Side-chain replacements in a nanobody against a bacterial DNA base-flipping protein

Target, the DNA base-flipping protein: MSEPDNFRQRVFQIIAAIPTGQVTTYGNVAQLAGSPRAARQVGGVLKKLPEGSTLPWHRVINRHGEISLQGEDFKRQRQALLAEGIVFKKGKVDLEKYGWKW

Starting nanobody: EVQLVESGGGLVQAGGSLRLFCAASGFTSSPYGTAWLRQAPGKRREWVAMILSDGITIYADSVKDRFTISRDNAKNTVSLQMNSLKPEDTAIYFCAAIEITGNGGISSEDHWGQGTQVTVSS

The two are predicted to dock like this:
């Protein structure tokens, strides 16, 4: 009951805190939220974001440095990251260079 | 909407301590957290510490065990106690509200104010 609401709120706040020009992974968000095995749940929380959300969800990518979305959503996320100065090489973001450090 | 003003920066010798303050006004009924970030010359802005709306604290590895973030609800302030300071901690320090709604997040550089300078001499 309150655990899912707390997790969702923690995920939102953690993602809101990701600096411009940096990225993180679904797994790292889950770890910071106190549930290190909940990377899939982070993805689920983000899929349910309301239309017009201002959260920088575009800064969350998979553990391989890739955008998981497809179609127009892929294009929007890629464009947002490029606008922040992030460079893609062979479809991947260098997580060592652009990763949000802890 | 939450408005935040940083203070407490200054010049300190390595090994010393300094306390930064982040004064909040214009509270909202929505849950929010507070973050401290820093930017040294020629480096990208980096996350330092965060206190979430439920009171959970998260620290960057580089400051863990040396810095402590805390909230004083009576004074509407969040502080960052910085101990065992190193020259590498030299930076402009910024605080920001982490709001789920509106533009109160820390994703936009245009949202940041002037910050407070911390200089650690060797």
């Amino acid at each position: 009951m309150s655990e899912p609401d707390n997790f969702r709120q923690r995920v939102f706040q953690i993602i809101a805190a990701i600096p411009t020009g940096q990225v993180t992974t679904y797994g790292n968000v889950a770890q910071l939220a106190g549930s290190p095995r909940a990377a899939r749940q982070v993805g689920g929380v983000l899929k349910k974001l309301p239309e017009g959300s201002t959260l920088p969800w575009h800064r969350v990518i998979n553990r391989h440095g890739e955008i998981s979305l497809q179609g127009e959503d892929f294009k929007r996320q890629r464009q947002a990251l490029l606008a922040e100065g992030i460079v893609f090489k062979k479809g991947k973001v260098d997580l060592e260079k652009y990763g949000w450090k802890w | 909407e939450v408005q935040l003003v940083e203070s407490g920066g200054g010049l300190v010798q390595a090994g010393g301590s300094l306390r930064l303050f982040c004064a909040a006004s214009g509270f909202t009924s929505s849950p929010y957290g507070t973050a401290w970030l820093r930017q040294a010359p020629g480096k990208r802005r980096e996350w330092v510490a965060m206190i979430l709306s439920d009171g959970i604290t998260i620290y960057a590895d580089s400051v863990k065990d040396r810095f402590t973030i805390s909230r004083d609800n009576a004074k509407n302030t969040v502080s960052l106690q910085m101990n065992s300071l190193k020259p590498e901690d030299t930076a402009i320090y910024f605080c920001a509200a982490i709001e789920i709604t509106g533009n109160g997040g820390i994703s936009s550089e245009d949202h940041w104010g002037q910050g407070t300078q911390v200089t650690v001499s060797s």

The site centres on the target helix carrying R10, F12, Q13, I14, A16 and A17, with L32, the loop from L49 to P56 and the tail ending in W102 nearby. Both chains are numbered sequentially, without an antibody numbering scheme.

Every structure and binding effect described here is computed, not measured. Each design is built on, and compared with, the best one so far, called the parent. Replaced residues are always the binder's, and the residues they touch are the target's.

Design 1. I98D and I106W replace CDR3 isoleucines that rest on target Q13 and A16, respectively. The pair appears to impair predicted binding severely. No reliable pose emerges; burying a charge or adding a bulky ring could be responsible.

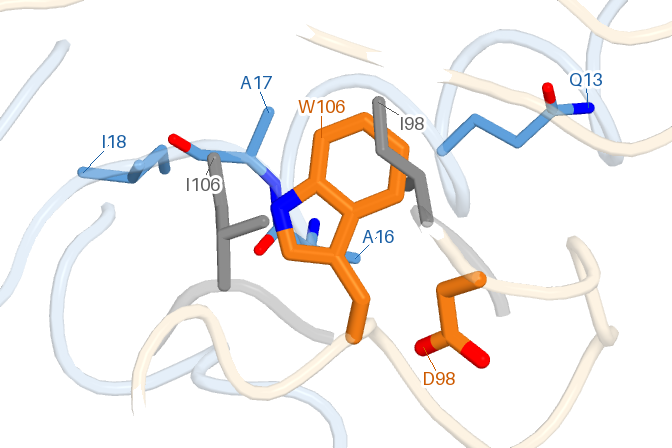
I98D and I106W overlaid on the parent's pose, with old side chains gray, new ones orange, and target Q13, A16, A17 and I18 blue. Each close-up shows one of several predicted models, with close polar atoms joined by dashes; the discussion ignores those that don't recur across predictions.

Design 2. G33L replaces a CDR1 glycine whose backbone hydrogen-bonds to target Q13, and I100T a CDR3 residue touching F12 and Q13. Swap them in and the modelled binder ends up much weaker. It cannot be placed with confidence, though polar threonine may be a poor partner for the target's F12 ring.

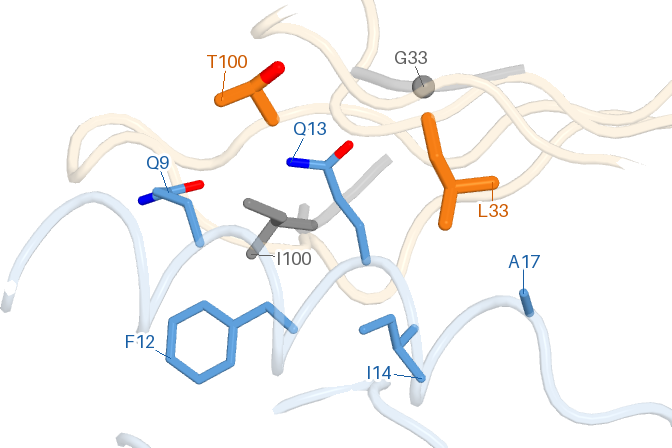
G33L and I100T overlaid on the parent's pose, near target F12 and Q13.

Design 3. N103T and G104Q alter CDR3 residues with no lasting target contact. The binder bearing them is predicted to engage the target more tightly than the parent does. T103 meets target P50, while Q104 grazes T54 and L55, so a foothold on this loop probably helps. Both are carried forward.

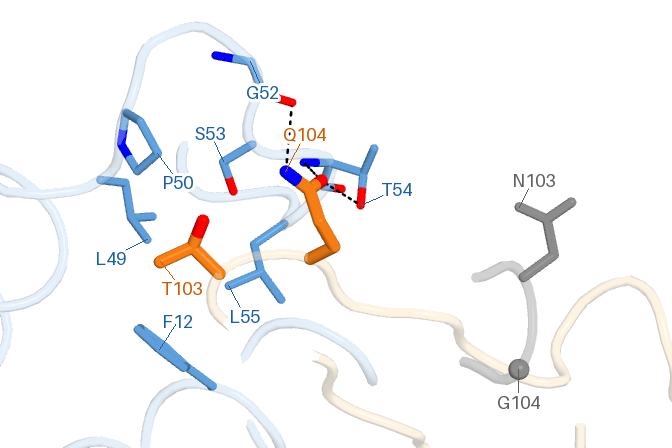
N103T and G104Q beside target P50, T54 and L55, with the parent overlaid on the new pose.

Design 4. M50V and D54Y replace CDR2 residues that respectively touch target W102 and form a salt bridge with R10; S107L changes a CDR3 residue without a steady partner. In silico, affinity declines sharply. Y54 lies against target R10 and hydrogen-bonds to the L32 backbone, but V50 and L107 hold nothing. Losing the charge pair and methionine's reach likely hurts, and other contacts with Q13, W102 and R10 also disappear.

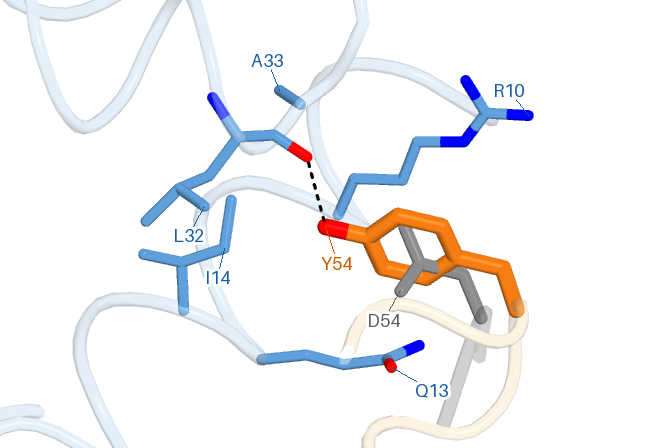
D54Y near target R10 and L32, with the parent overlaid on the new pose.

Design 5. G33T and I98N change two contacts with target Q13, and G105Y replaces a CDR3 glycine whose backbone bonds to T54. As a result, predicted affinity decreases steeply. T33 touches Q13 without the backbone bond, N98 bonds to the A16 backbone, and Y105 spreads over A16 and T54 to P56. Binder R44 leaves target Q22, but these contacts do not readily explain so large a loss.

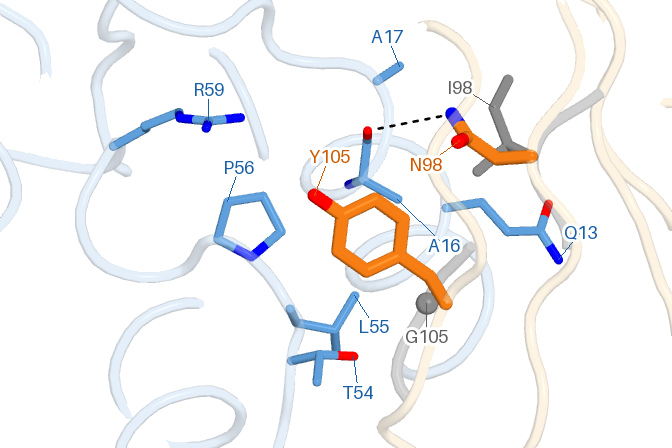
G105Y and I98N with target Q13, A16, T54, L55 and P56.

Design 6. L52A shortens a CDR2 leucine lying on target R10 and Q13, while T103Y and Q104S change the residues at P50 and near T54 and L55. With these installed, the binder is expected to prove far inferior. Its pose is uncertain; lost leucine packing or crowding by tyrosine are plausible causes.

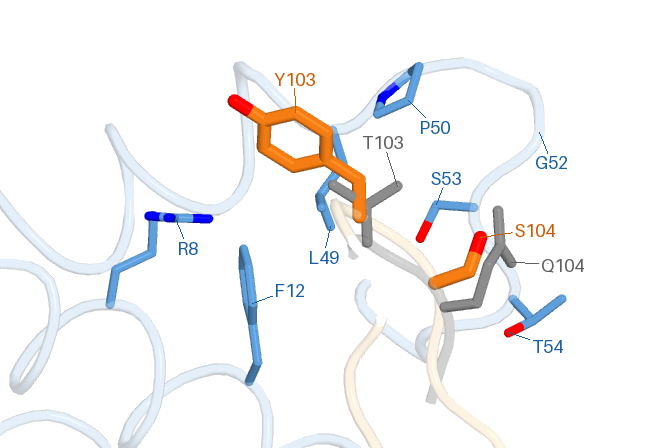
T103Y and Q104S with target F12, P50, S53 and T54.

Design 7. G33E changes the glycine bonded to target Q13, Y59N a CDR2 tyrosine grazing W102, and I100V a residue now touching Q9 and Q13. Together they appear to impair computed binding greatly. There is no dependable pose to inspect, but a charge pressed against the target helix may be costly.

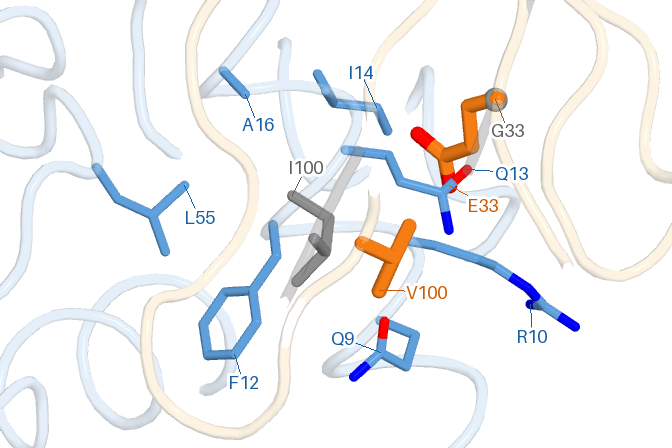
I100V and G33E overlaid on the parent's pose, near target Q9, F12 and Q13.

Design 8. Y32V in CDR1 and G102A in CDR3 alter residues that only brush target Q13 and F12, respectively; S107G alters one with no stable contact. Swap these in and the binder ends up far weaker in the prediction, with no trustworthy pose. Such faint contacts explain little, so the binder's loop shapes may be what suffers.

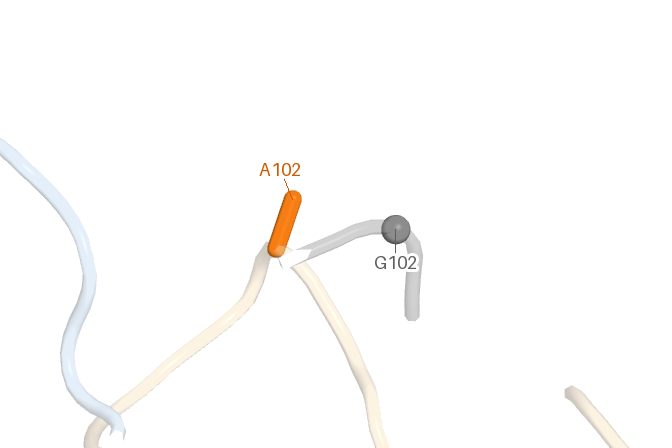
G102A overlaid on the parent's pose, with no target residue near enough to draw.

Design 9. I56F replaces a CDR2 residue resting on target R10, and I100V trims the one against Q9 and Q13. This binder is modelled to engage the target more tightly than the parent. F56 keeps R10 and reaches target A33 and G34, while V100 settles against F12, Q13 and L55. Binder E109 gains P19 and T20, and R44 moves from Q22 to K101, though G33 loses its bond to Q13. Broader nonpolar packing probably contributes, and both replacements are kept.

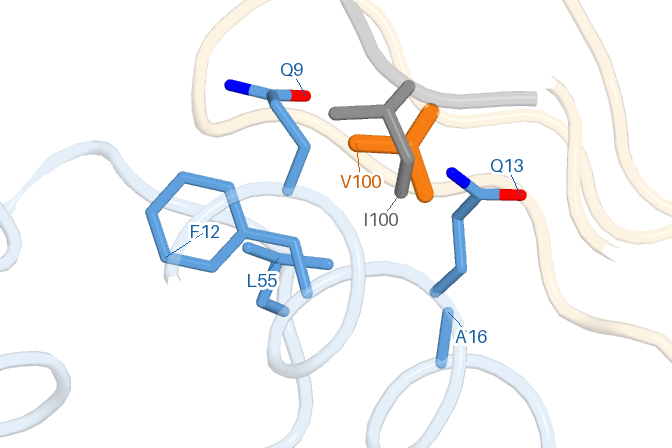
I100V among target Q9, F12, Q13, A16 and L55.

Design 10. T103D changes a residue touching target F12, L49 and P50 and backbone-bonded to target S53; G105V changes the glycine bonded to T54. In silico, affinity is on par with the parent, which is retained. D103 adds a backbone bond with T54, and V105 covers A16 and L55. Binder V100 loses F12 and L55, however, perhaps cancelling the gain.

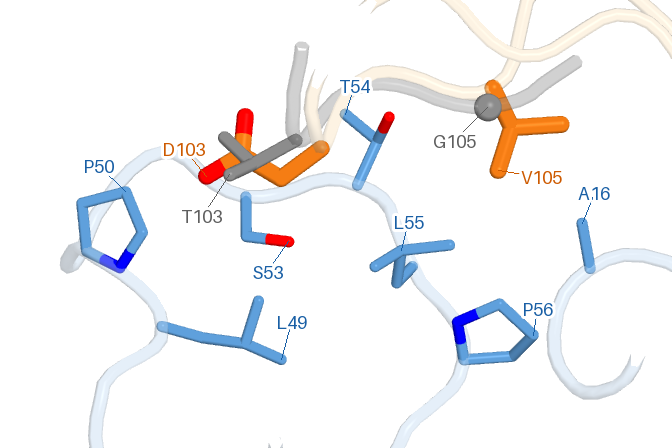
T103D and G105V with target A16, P50, S53, T54 and L55.

Design 11. T103D, at that same loop contact, comes with E109Y, replacing a CDR3 glutamate that touches target P19 and hydrogen-bonds to T20. As a result, computed affinity decreases greatly. Y109 touches only A17, and D103 keeps target P50 and S53 but not F12 or L49. Since design 10 tolerates D103, the lost T20 bonds are the likelier cause in this parent.

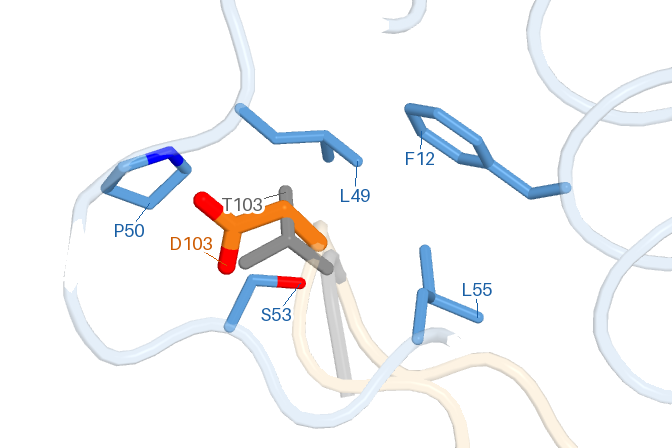
T103D with target F12, L49, P50, S53 and L55.

Design 12. L52N replaces the leucine on target R10 and Q13, and Q104M a glutamine now hydrogen-bonded to target G52 and T54. With both installed, the binder is predicted to prove markedly inferior. N52 retains only R10, and M104 lies on the loop without hydrogen bonds. Either loss could matter.

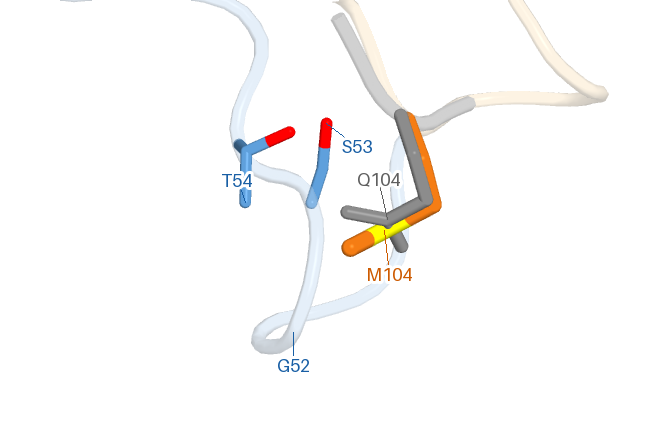
Q104M with target G52, S53 and T54.

Design 13. G33L replaces a glycine now just brushing target Q13, and Q104G removes the side chain bonded to G52 and T54. The pair appears to leave predicted binding about unchanged, so the parent stays. L33 leans on Q13 and G104 makes only faint contact, while new backbone bonds from binder V100 to Q9 and I106 to T54 may compensate. This tolerance shifts suspicion toward I100T in design 2 and L52N in design 12.

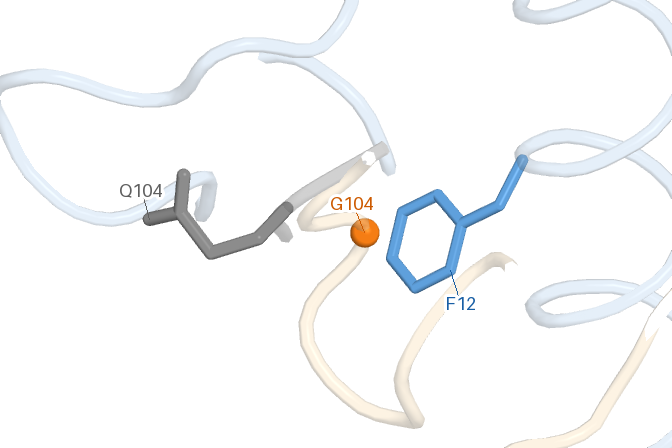
Q104G near target F12, with the parent overlaid on the new pose.

Design 14. G33P, at the glycine near target Q13, joins T103D and G105V, at residues backbone-bonded to target S53 and T54. Swap in all three and the modelled binder ends up stronger. P33 rests on Q13, D103 hydrogen-bonds to target S53 and pairs backbones with T54 and L55, and V105 covers A16 and L55. Only G33P separates this from design 10, so proline makes the difference in this combination, perhaps by stiffening CDR1. All three are carried forward.

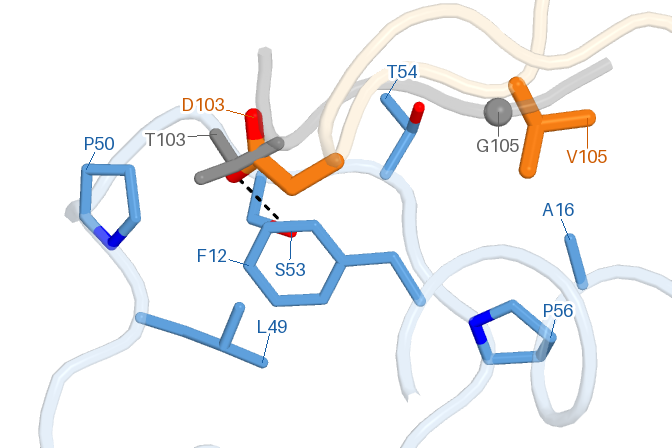
T103D and G105V with target F12, A16, P50, S53 and T54.

Design 15. S53T changes a CDR2 serine hydrogen-bonded to target Q13, while S29I in CDR1 and E109Y change residues with no steady contact in this parent. The resulting binder is expected to engage the target about as tightly as the parent, which stays. T53 preserves the hydroxyl and the bonds, and I29 and Y109 find no partner. E109Y is probably tolerated here because there are no T20 bonds to lose.

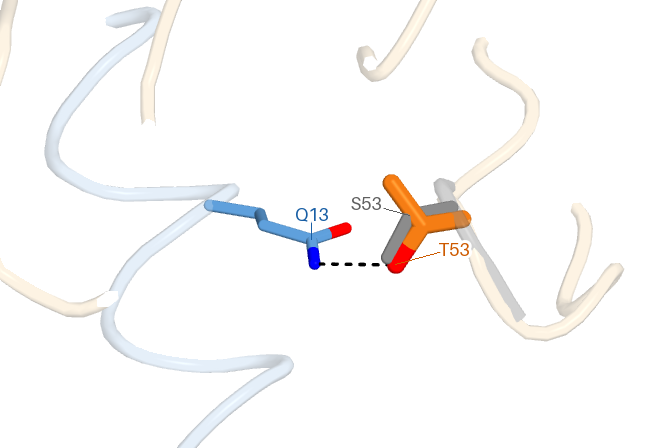
Binder replacement S53T beside target Q13.

Design 16. S53G removes that serine's side chain from target Q13, I98V trims a residue now on A16 and A17, and D103T reverts the residue bonded along the target loop. In silico, affinity roughly matches the parent's, and none is kept. G53 and T103 retain the backbone bonds, and V98 touches both alanines. The lost side-chain bonds seem dispensable, although a new bond from binder Q104 to T54 may compensate.

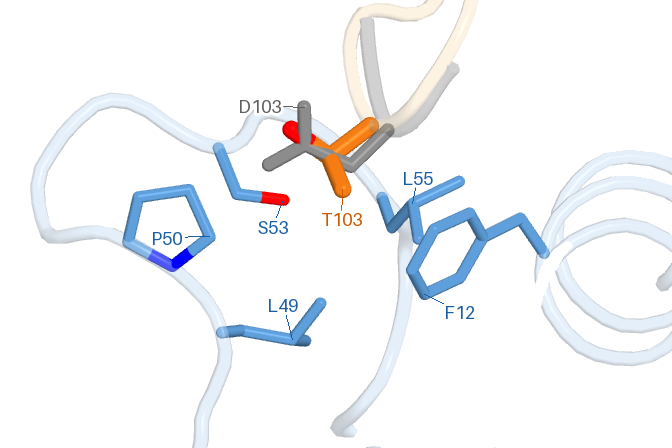
D103T with target F12, L49, P50, S53 and L55.

Design 17. P33E replaces the proline on target Q13, and Y59H the tyrosine grazing W102. As a result, predicted affinity decreases sharply. E33 still touches Q13 and H59 has no steady partner, while binder W47, M50 and V100 lose P19, A17 and A16, respectively. Glutamate may unsettle this nonpolar patch, but as in design 7, its effect cannot be separated from losing Y59.

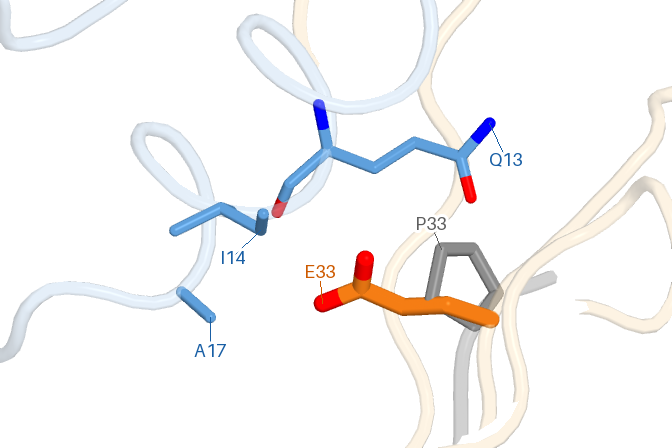
P33E with target Q13, I14 and A17.

The best overall is design 14, carrying G33P, I56F, I100V, N103D, G104Q and G105V. It is predicted to bind far better than the starting nanobody, with a confidently modelled interface.

Final sequence: EVQLVESGGGLVQAGGSLRLFCAASGFTSSPYPTAWLRQAPGKRREWVAMILSDGFTIYADSVKDRFTISRDNAKNTVSLQMNSLKPEDTAIYFCAAIEVTGDQVISSEDHWGQGTQVTVSS

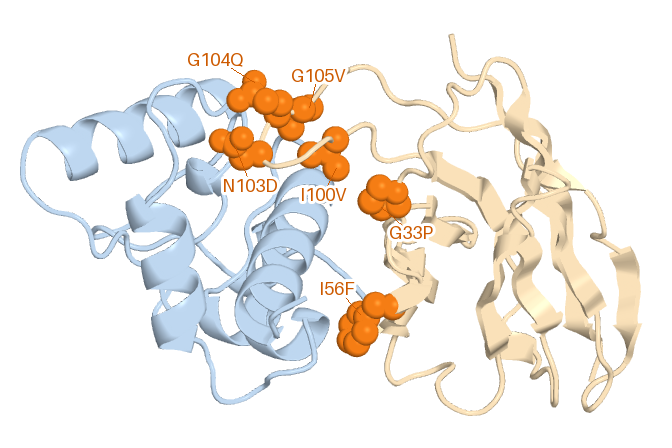
The final complex, with the target pale blue, the binder pale orange and side chains that differ from the start as orange spheres.

Against this target, the predictions favor nonpolar cover for the helix and tail, edged with polar bonds. Binder W47, M50 and I58 gather around target I14, A17 and W102. Binder L52 and F56 flank target R10, which pairs with the negative charge of binder D54. Target Q13 suits a proline at binder position 33 and a small, backbone-bonding residue at 53.

In CDR3, they favor compact aliphatic side chains at 98, 100 and 105 around target A16. Aspartate or threonine fits at 103, where the backbone pairs with target T54 and L55, while 104 seems less constrained.

The replacements to avoid are less certain, because each comes with others. The predictions disfavor designs that put glutamate at binder position 33 or polar residues at 98 or 100, and those that give up M50, L52, D54 or Y59. Extra contacts from a bulky ring do not by themselves mean better predicted binding.